# Side-chain swaps in an antibody Fv against a Chloroflexota protein

The target was a gamma-butyrobetaine hydroxylase-like N-terminal domain-containing protein from Chloroflexota, possibly just one domain of it: MTAPRPKEITLDRTRRMLVVGWQDGHLSEYGWRGLRASCPCAECAGGDENMGRPPDPREFFKTDSPGPRNTLNEVGLVGNYALTLTWGDGHHAGIFNWAFLRGLCPCPQCFPSQSSV

The starting antibody Fv was: VH: DVQLQESGPSLVKPSQTLSLTCSVTGDSVEDDLWSWIRKFPGNRLEYMGYVANDGTNVYNPSLKSRISITRDTSKNQYYLDLNSVTTEDTATYYCANDGGEYWGQGTLVTVSA VL: DIVLTQSPATLSVTPGNSVSLSCRASQSIKKYLHWYQQKSHESPRLLIKYAKNRESGIPSRFSGSGSGTDFTLSINSVETEDFGMYFCQQRYNRSDTFGGGTKLEIK

Co-folded model of the target and the binder:
Amino acid sequence: MTAPRPKEITLDRTRRMLVVGWQDGHLSEYGWRGLRASCPCAECAGGDENMGRPPDPREFFKTDSPGPRNTLNEVGLVGNYALTLTWGDGHHAGIFNWAFLRGLCPCPQCFPSQSSV
Amino acid sequence: DVQLQESGPSLVKPSQTLSLTCSVTGDSVEDDLWSWIRKFPGNRLEYMGYVANDGTNVYNPSLKSRISITRDTSKNQYYLDLNSVTTEDTATYYCANDGGEYWGQGTLVTVSA
Amino acid sequence: DIVLTQSPATLSVTPGNSVSLSCRASQSIKKYLHWYQQKSHESPRLLIKYAKNRESGIPSRFSGSGSGTDFTLSINSVETEDFGMYFCQQRYNRSDTFGGGTKLEIK
């Protein structure tokens, strides 16, 4: 119900993924390009008036574009409620709180299809 | 500067396959998700589906198995194939990126015996 | 299947007045609702993403509100270039749908 806290966070440089094991037992895998495209900071949102948009898992279905902008160099904790991500181009302004991060999970359980059954 | 342009026949006979091309300039077909939308007489819009590079294609269930959306990255194009058309498929067909920021001008396709 | 119901079907207004257009979803779609404008002989134009987030280049007289099932597009001080069709679109899951549209016309 409420977004759980992470139990384990792994930076997988080989697959270019951030892997989050949640305390509820769920595993989320986030491609780096999708995380960068989902950065919630004002600059990435297109201005302060566009802050507060919800997470959109569709960014993780787009083709990877390797390069400094989409290279995740470091993951930091913000208190006990969020991550900050530091990118190869120096960008680090985004704060990914746990609810937002869980809402980005592109797996079929978290982001289901409504295709005909 | 992203631009999309639909091309293909304006008249198709019933039972044939409607085939349209969307040409994309200013962006790579691989860098986004690319959709087809149609507008029927009477101004009703219908989302038809998108093509993705991860093996997931999402199609409107009402079009079931008669729709196919494909891409060709070397030409920076993506395509709509709609099989077994009827007069009810008469519509203006648009290509667009999935986020809805960029749209083609639309092409009217009439299905008539 | 998520159904979007737009009301009214037609809204007549004198330029300078303000209007509100309604979109109602058959189930909660949280904030995953977009608004489009389509003028005669033009392609749809994205106005609002995620219920309230105005696209770049869209005038500030356009605003969106709501969450869950009830959503509103507001146009403060309607201008002559604002007349046309308005559509809502849900993007809650992998299968999108559009509302039936509201025609905004000059009184």
């Amino acid at each position: 119900m409420t977004a759980p806290r992470p139990k384990e966070i792994t930076l997988d440089r080989t697959r270019r993924m951030l892997v989050v094991g949640w305390q509820d037992g769920h595993l989320s895998e986030y491609g780096w390009r999708g995380l960068r495209a989902s950065c919630p900071c004002a600059e990435c949102a297109g201005g302060d008036e566009n802050m507060g948009r919800p997470p959109d898992p569709r960014e993780f279905f787009k083709t990877d574009s390797p390069g400094p902008r989409n290279t995740l160099n470091e993951v930091g904790l913000v208190g006990n409620y969020a991550l900050t991500l530091t990118w190869g181009d120096g960008h680090h302004a985004g704060i990914f709180n746990w609810a937002f991060l869980r809402g980005l999970c592109p797996c079929p359980q978290c982001f289901p299809s409504q295709s005909s059954v | 500067d992203v631009q999309l342009q639909e091309s293909g026949p304006s008249l198709v006979k019933p039972s044939q396959t409607l085939s349209l091309t969307c040409s994309v300039t200013g962006d790579s077909v691989e860098d986004d998700l690319w959709s087809w939308i149609r507008k029927f007489p009477g101004n009703r819009l219908e989302y038809m589906g998108y093509v993705a590079n991860d093996g997931t294609n999402v199609y409107n269930p009402s079009l079931k198995s008669r729709i196919s959306i494909t891409r060709d990255t070397s030409k920076n194009q993506y395509y709509l194939d709609l099989n077994s058309v009827t007069t009810e498929d008469t519509a203006t067909y648009y290509c667009a990126n999935d986020g809805g920021e960029y749209w083609g001008q639309g092409t009217l396709v009439t299905v008539s015996a | 299947d998520i159904v979007l119901t737009q009301s009214p079907a037609t809204l007549s207004v004198t330029p300078g007045n303000s209007v509100s257009l309604s979109c109602r979803a058959s189930q909660s779609i949280k904030k995953y609702l977009h608004w489009y404008q389509q003028k005669s002989h033009e392609s749809p134009r994205l106005l609002i993403k995620y219920a309230k987030n105005r696209e770049s280049g869209i005038p500030s007289r356009f605003s969106g509100s709501g969450s869950g099932t009830d959503f509103t597009l507001s146009i403060n001080s309607v201008e002559t270039e604002d007349f046309g069709m308005y559509f809502c679109q849900q993007r809650y899951n992998r299968s999108d749908t559009f509302g039936g549209g509201t025609k905004l016309e000059i009184k």

Below, H: and L: mark heavy- and light-chain residues, unprefixed residues belong to the target, and numbering runs sequentially along each chain. All structures and binding changes were computed, and none was checked by experiment.

The site comprised the mostly looped stretch from N50 to S65, with R58, F60 and F61 in helix, and a loop near the C terminus from P106 to S116. Each step modified the working design, the best so far, and was compared with it.

## Step 1: H:D98→S and L:R94→M

This pair was predicted to impair binding. H:D98, in CDR-H3, had formed a salt bridge with R58, which serine reduced to a hydrogen bond. L:R94, in CDR-L3, had lain against F61, F111, P112 and S113 and hydrogen-bonded to the backbone of P106 and F111. Methionine, with no side-chain donor, kept only the F111 contact. Either loss could have mattered.

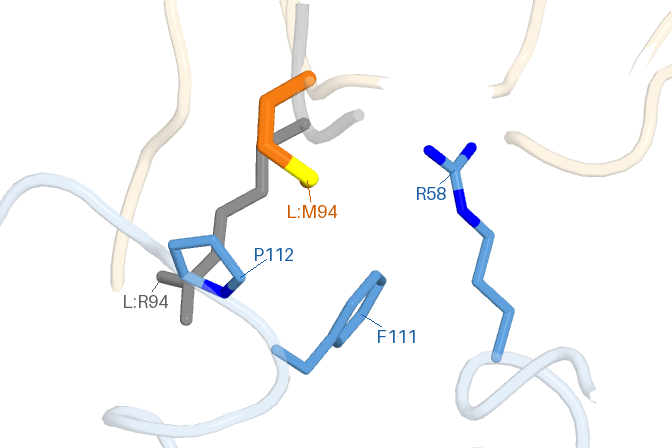
L:R94→M near R58, F111 and P112, with the old binder laid onto the new pose; in close-ups the old side chain is gray, the new one orange and the target's residues blue. Throughout, dashed lines are the polar contacts of just the one model drawn; a bond that most other predictions lack is treated as absent in the text.

## Step 2: L:Y32→G and L:Y50→E

The calculation strongly disfavored these swaps. L:Y32, in CDR-L1, had covered P54 and P55 and hydrogen-bonded to the P55 backbone. L:Y50, in CDR-L2, had rested against R53 and P54 and hydrogen-bonded to D56. The variant could not be placed reliably. Aromatic rings stack well on prolines, so removing both probably cost the light chain its footing.

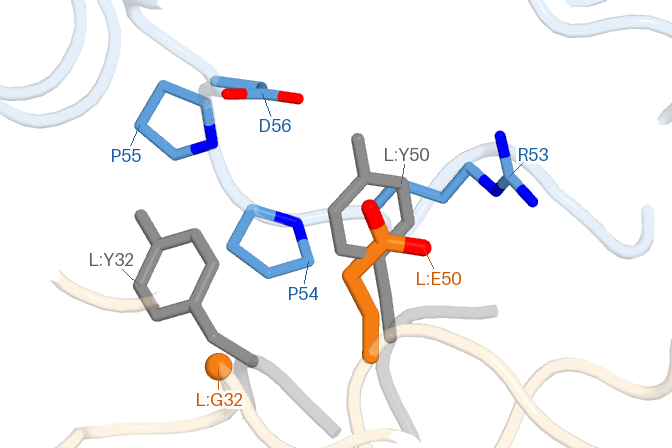
L:Y32→G and L:Y50→E with R53, P54, P55 and D56.

## Step 3: H:D32→N and H:D54→T

The modelled interface deteriorated sharply, leaving the binding mode uncertain. H:D32, in CDR-H1, had made a salt bridge with K62 that neutral asparagine could not reproduce. H:D54, in CDR-H2, had made no consistent target contact. The lost charge was the visible suspect, though it may not explain so large a drop.

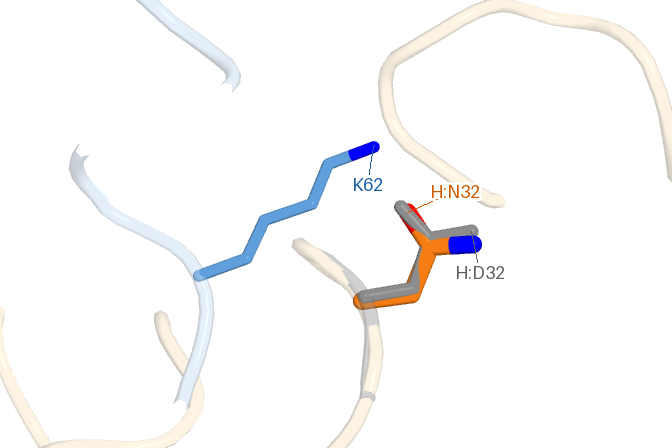
H:D32→N beside K62, with the variant laid onto the earlier design's pose.

## Step 4: H:L33→M and L:Y50→P

Predicted binding was severely impaired, and no dependable pose emerged. H:L33, in CDR-H1, had nestled against F61 and K62, and methionine kept its hydrophobic character. Proline was the more drastic change, removing the ring that met R53 and P54 and constraining the backbone, but the effects were not separated.

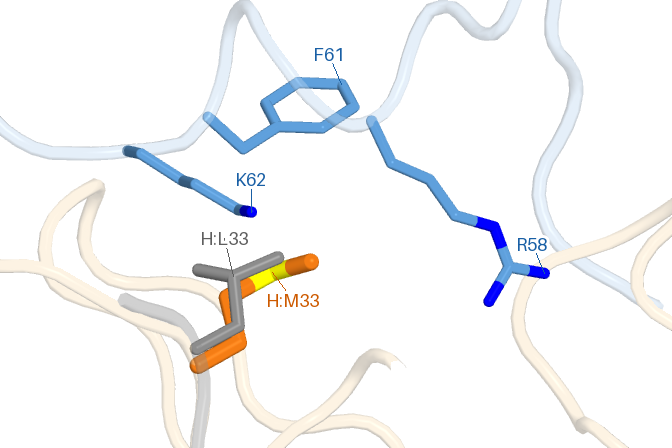
H:L33→M with R58, F61 and K62.

## Step 5: L:Y50→M and L:R91→K

This combination was heavily disfavored, with no trustworthy placement. L:R91, in CDR-L3, had lain against R58 despite their like charges and bonded to it through its own backbone. Arginines can stack their flat guanidinium groups, which lysine cannot imitate. Methionine likewise lacked tyrosine's flat face, so both swaps may have spoiled packing.

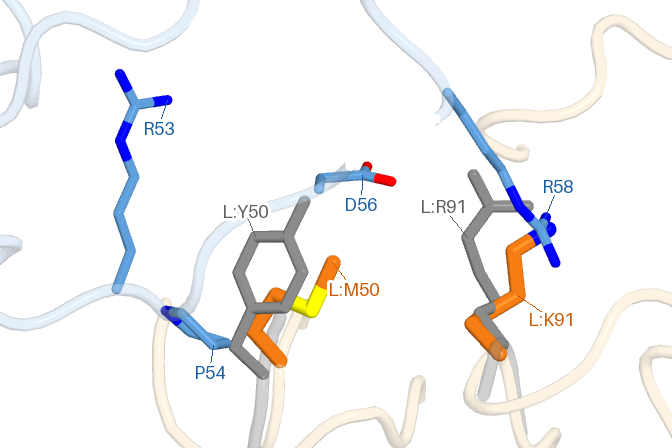
L:Y50→M and L:R91→K with R53, P54, D56 and R58.

## Step 6: H:D32→K and L:N53→D

The calculation disfavored this pair. In CDR-L2, L:N53 had touched N50 and R53; aspartate lost the former but gained a salt bridge with R53. Meanwhile H:K32 gave up the bridge to K62 and found no steady partner, and L:K49 came close to the like-charged R53. The new ion pair apparently did not compensate.

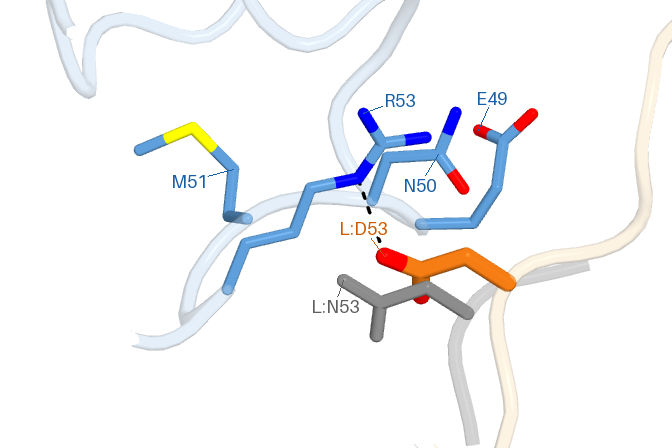
L:N53→D with E49, N50, M51 and R53.

## Step 7: H:D31→Y and H:T56→N

These swaps were predicted to improve binding and entered the working design. H:D31, in CDR-H1, had only grazed K62, whereas the larger tyrosine lay against T63. In CDR-H2, H:T56 had lacked a stable contact, but asparagine reached F61. The unchanged H:N53 also settled against F61 and hydrogen-bonded to its backbone. Broader coverage of this segment probably helped, though neither swap could be credited alone.

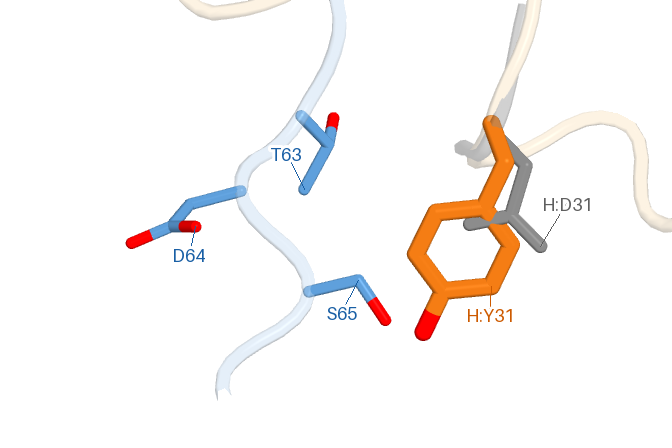
H:D31→Y with T63, D64 and S65.

## Step 8: L:Y50→L and L:R91→W

Here the modelled interface deteriorated badly, and the pose became unreliable. In the working design, L:R91 had a salt bridge with D56 as well as its R58 contacts. Tryptophan removed that charge and added rigid bulk, while leucine took the aromatic surface away from R53 and P54. Both were plausible causes.

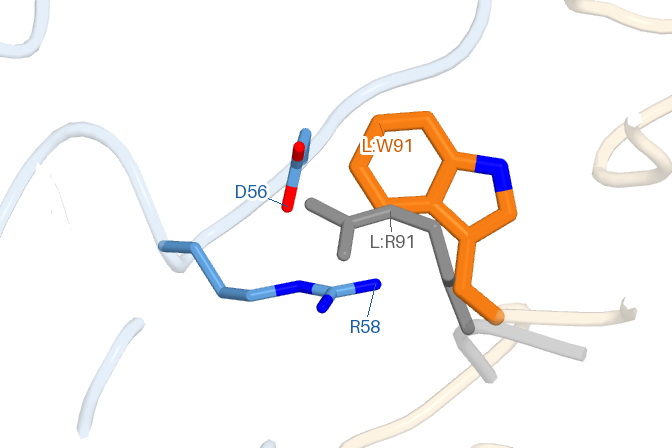
L:R91→W with D56 and R58.

## Step 9: L:Y32→P and L:D96→N

The calculation predicted a large impairment. Proline lost the tyrosine's contacts with P54 and P55. In CDR-L3, L:D96 had formed another salt bridge with R58, but asparagine merely brushed Q114. L:N93 also let go of Q114 and S115, and L:R94 of P106, suggesting that the disturbance spread along the loop.

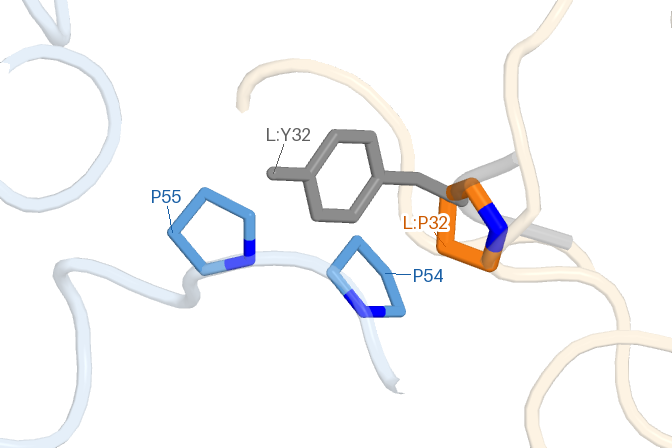
L:Y32→P with P54 and P55.

## Step 10: H:D98→K

This single swap was strongly disfavored and left no credible pose. It replaced a salt-bridge partner of R58 with a positive charge. Serine had managed a hydrogen bond here in step 1, with a milder overall penalty, so lysine probably added repulsion to the loss of attraction.

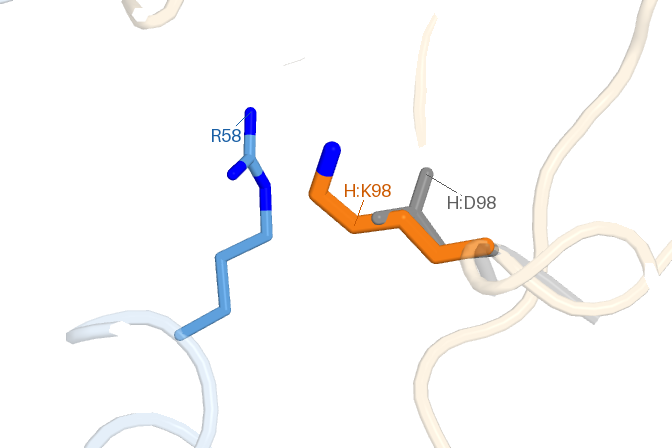
H:D98→K beside R58, with the variant laid onto the earlier design's pose.

## Step 11: L:Y92→L

The modelled interface improved, and the leucine was carried forward. This CDR-L3 tyrosine had leaned on S115, while leucine only skimmed F111 and S115, so direct contacts did not explain the gain. Elsewhere, H:Y50 closed against R58 and F61, and the backbone of L:R94 bonded to R58 as L:R91 released it. The smaller side chain may have let the Fv seat better.

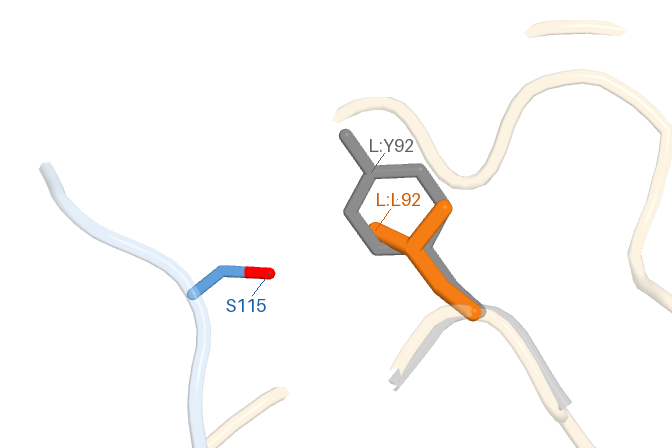
L:Y92→L beside S115.

## Step 12: L:Q27→N and L:R94→V

Binding was predicted to suffer. Shortening L:Q27, in CDR-L1, removed a hydrogen bond to S115. Valine touched F111, S113 and Q114 but lost the arginine's hydrogen bonds and its reach to F61. H:Y50 also withdrew from R58 and F61. As in step 1, a hydrophobic residue seemed a poor substitute for L:R94, although neither step tested that alone.

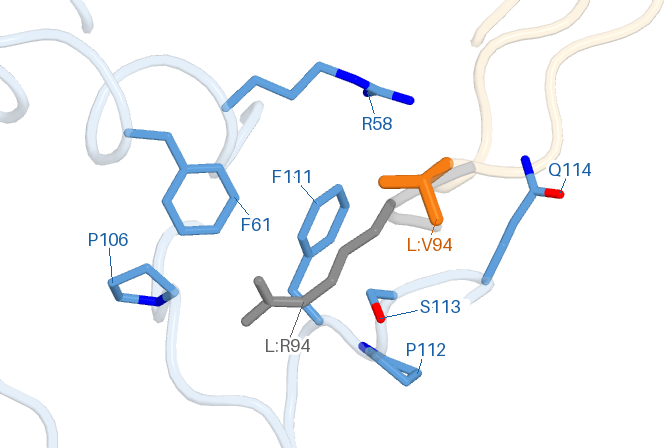
L:R94→V with R58, F61, P106 and F111 through Q114.

## Step 13: L:Y50→S

The calculation disfavored serine. It still touched P54 but lost R53 and the hydrogen bond to D56. L:Y32 slipped off P55, and H:Y50 off R58 and F61, although L:R91 regained R58. Made alone, this swap showed that the tyrosine contributed in the model, probably through its broad ring.

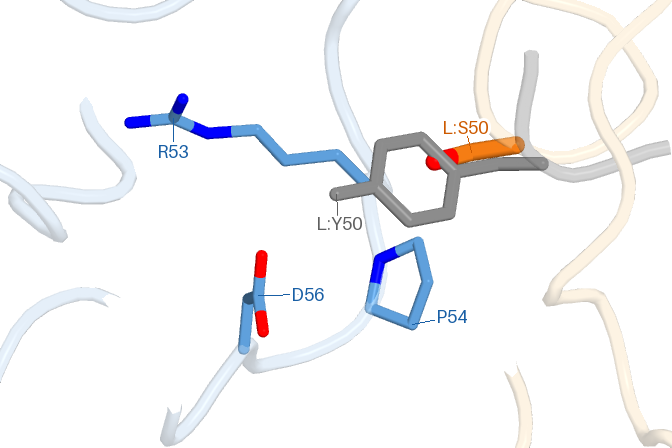
L:Y50→S with R53, P54 and D56.

## Step 14: L:Y50→W and L:S95→H

This pair was favored and joined the working design. Tryptophan spread across R53, P54 and D56 without the tyrosine's hydrogen bond, suggesting that aromatic surface mattered more than the hydroxyl. L:K31 gained a hydrogen bond to the G52 backbone, while L:Q27 lost its bond to S115. In CDR-L3, L:S95 had only grazed R58 and S113, and histidine stayed marginal, near S113. Tryptophan was thus the likelier contributor, though it was not isolated.

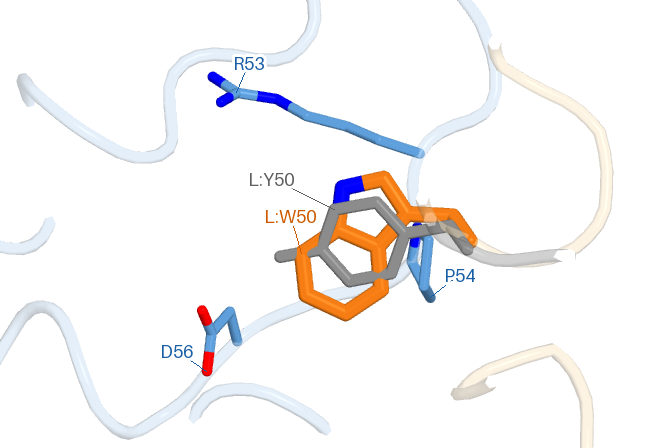
L:Y50→W with R53, P54 and D56.

## Step 15: H:L33→D and H:N53→W

The modelled interface deteriorated steeply. Leucine had contacted R58, F61 and K62, whereas aspartate scarcely reached F61. Tryptophan lay against F61 and K62 and kept a hydrogen bond to the F61 backbone, but lost the asparagine's other bonds to the main chain. H:Y50 and H:N56 also left F61. Charge and bulk together probably disrupted the fit around that ring, despite a new salt bridge from L:R54 to E49.

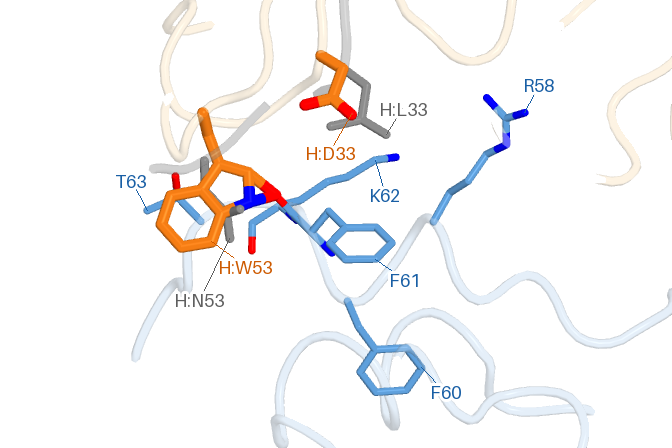
H:L33→D and H:N53→W with R58, F60, F61, K62 and T63.

## Step 16: H:L33→V

Predicted binding was essentially unchanged, and leucine stayed. Valine kept F61 and K62 but no longer reached R58. H:A52 gained contact with F61 as L:R94 lost it, so the position appeared to tolerate a smaller hydrophobic residue.

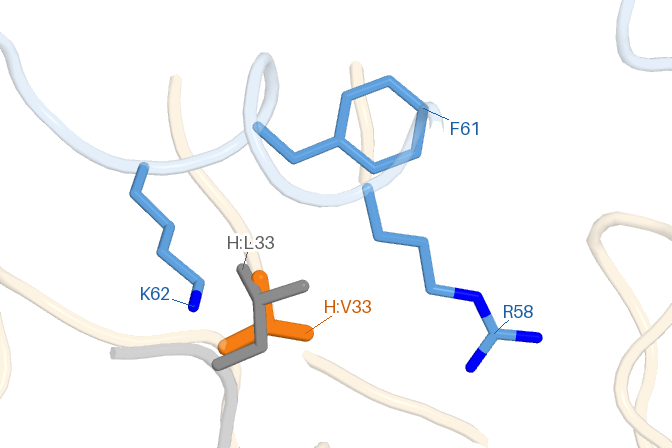
H:L33→V with R58, F61 and K62.

## The final design

The best design came from step 14 and carried H:D31→Y, H:T56→N, L:Y50→W, L:Y92→L and L:S95→H. The calculation favored it by a wide margin over the start and modelled its interface with confidence.

Its sequence was: VH: DVQLQESGPSLVKPSQTLSLTCSVTGDSVEYDLWSWIRKFPGNRLEYMGYVANDGNNVYNPSLKSRISITRDTSKNQYYLDLNSVTTEDTATYYCANDGGEYWGQGTLVTVSA VL: DIVLTQSPATLSVTPGNSVSLSCRASQSIKKYLHWYQQKSHESPRLLIKWAKNRESGIPSRFSGSGSGTDFTLSINSVETEDFGMYFCQQRLNRHDTFGGGTKLEIK

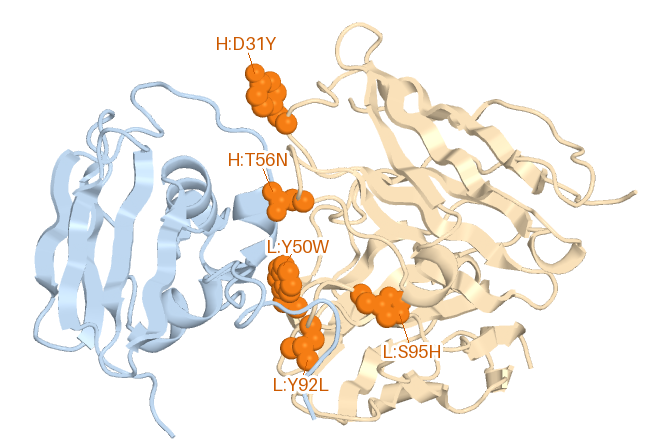
The whole final complex, with the target pale blue, the binder pale orange and side chains that differ from the start as orange spheres.

## What this target wants from a binder

The predictions favored acids facing the target's basic residues: H:D98 and L:D96 at R58, and H:D32 at K62. They favored aromatic rings over R53 through D56, with tyrosine at L:32 and tryptophan or tyrosine at L:50. Around F61 they favored leucine or valine at H:33, supported by H:Y50, H:N53 and H:N56, with H:Y31 against T63. In CDR-L3 they favored arginine at L:94 to bond to the C-terminal loop's backbone, arginine at L:91 beside R58, and leucine over tyrosine at L:92.

The clearest things to avoid, each tested alone, were lysine at H:98 and serine at L:50. Paired swaps also argued, less conclusively, against neutralizing or reversing the three acids, removing either light-chain ring, replacing either arginine, or bringing charge and bulk up to F61.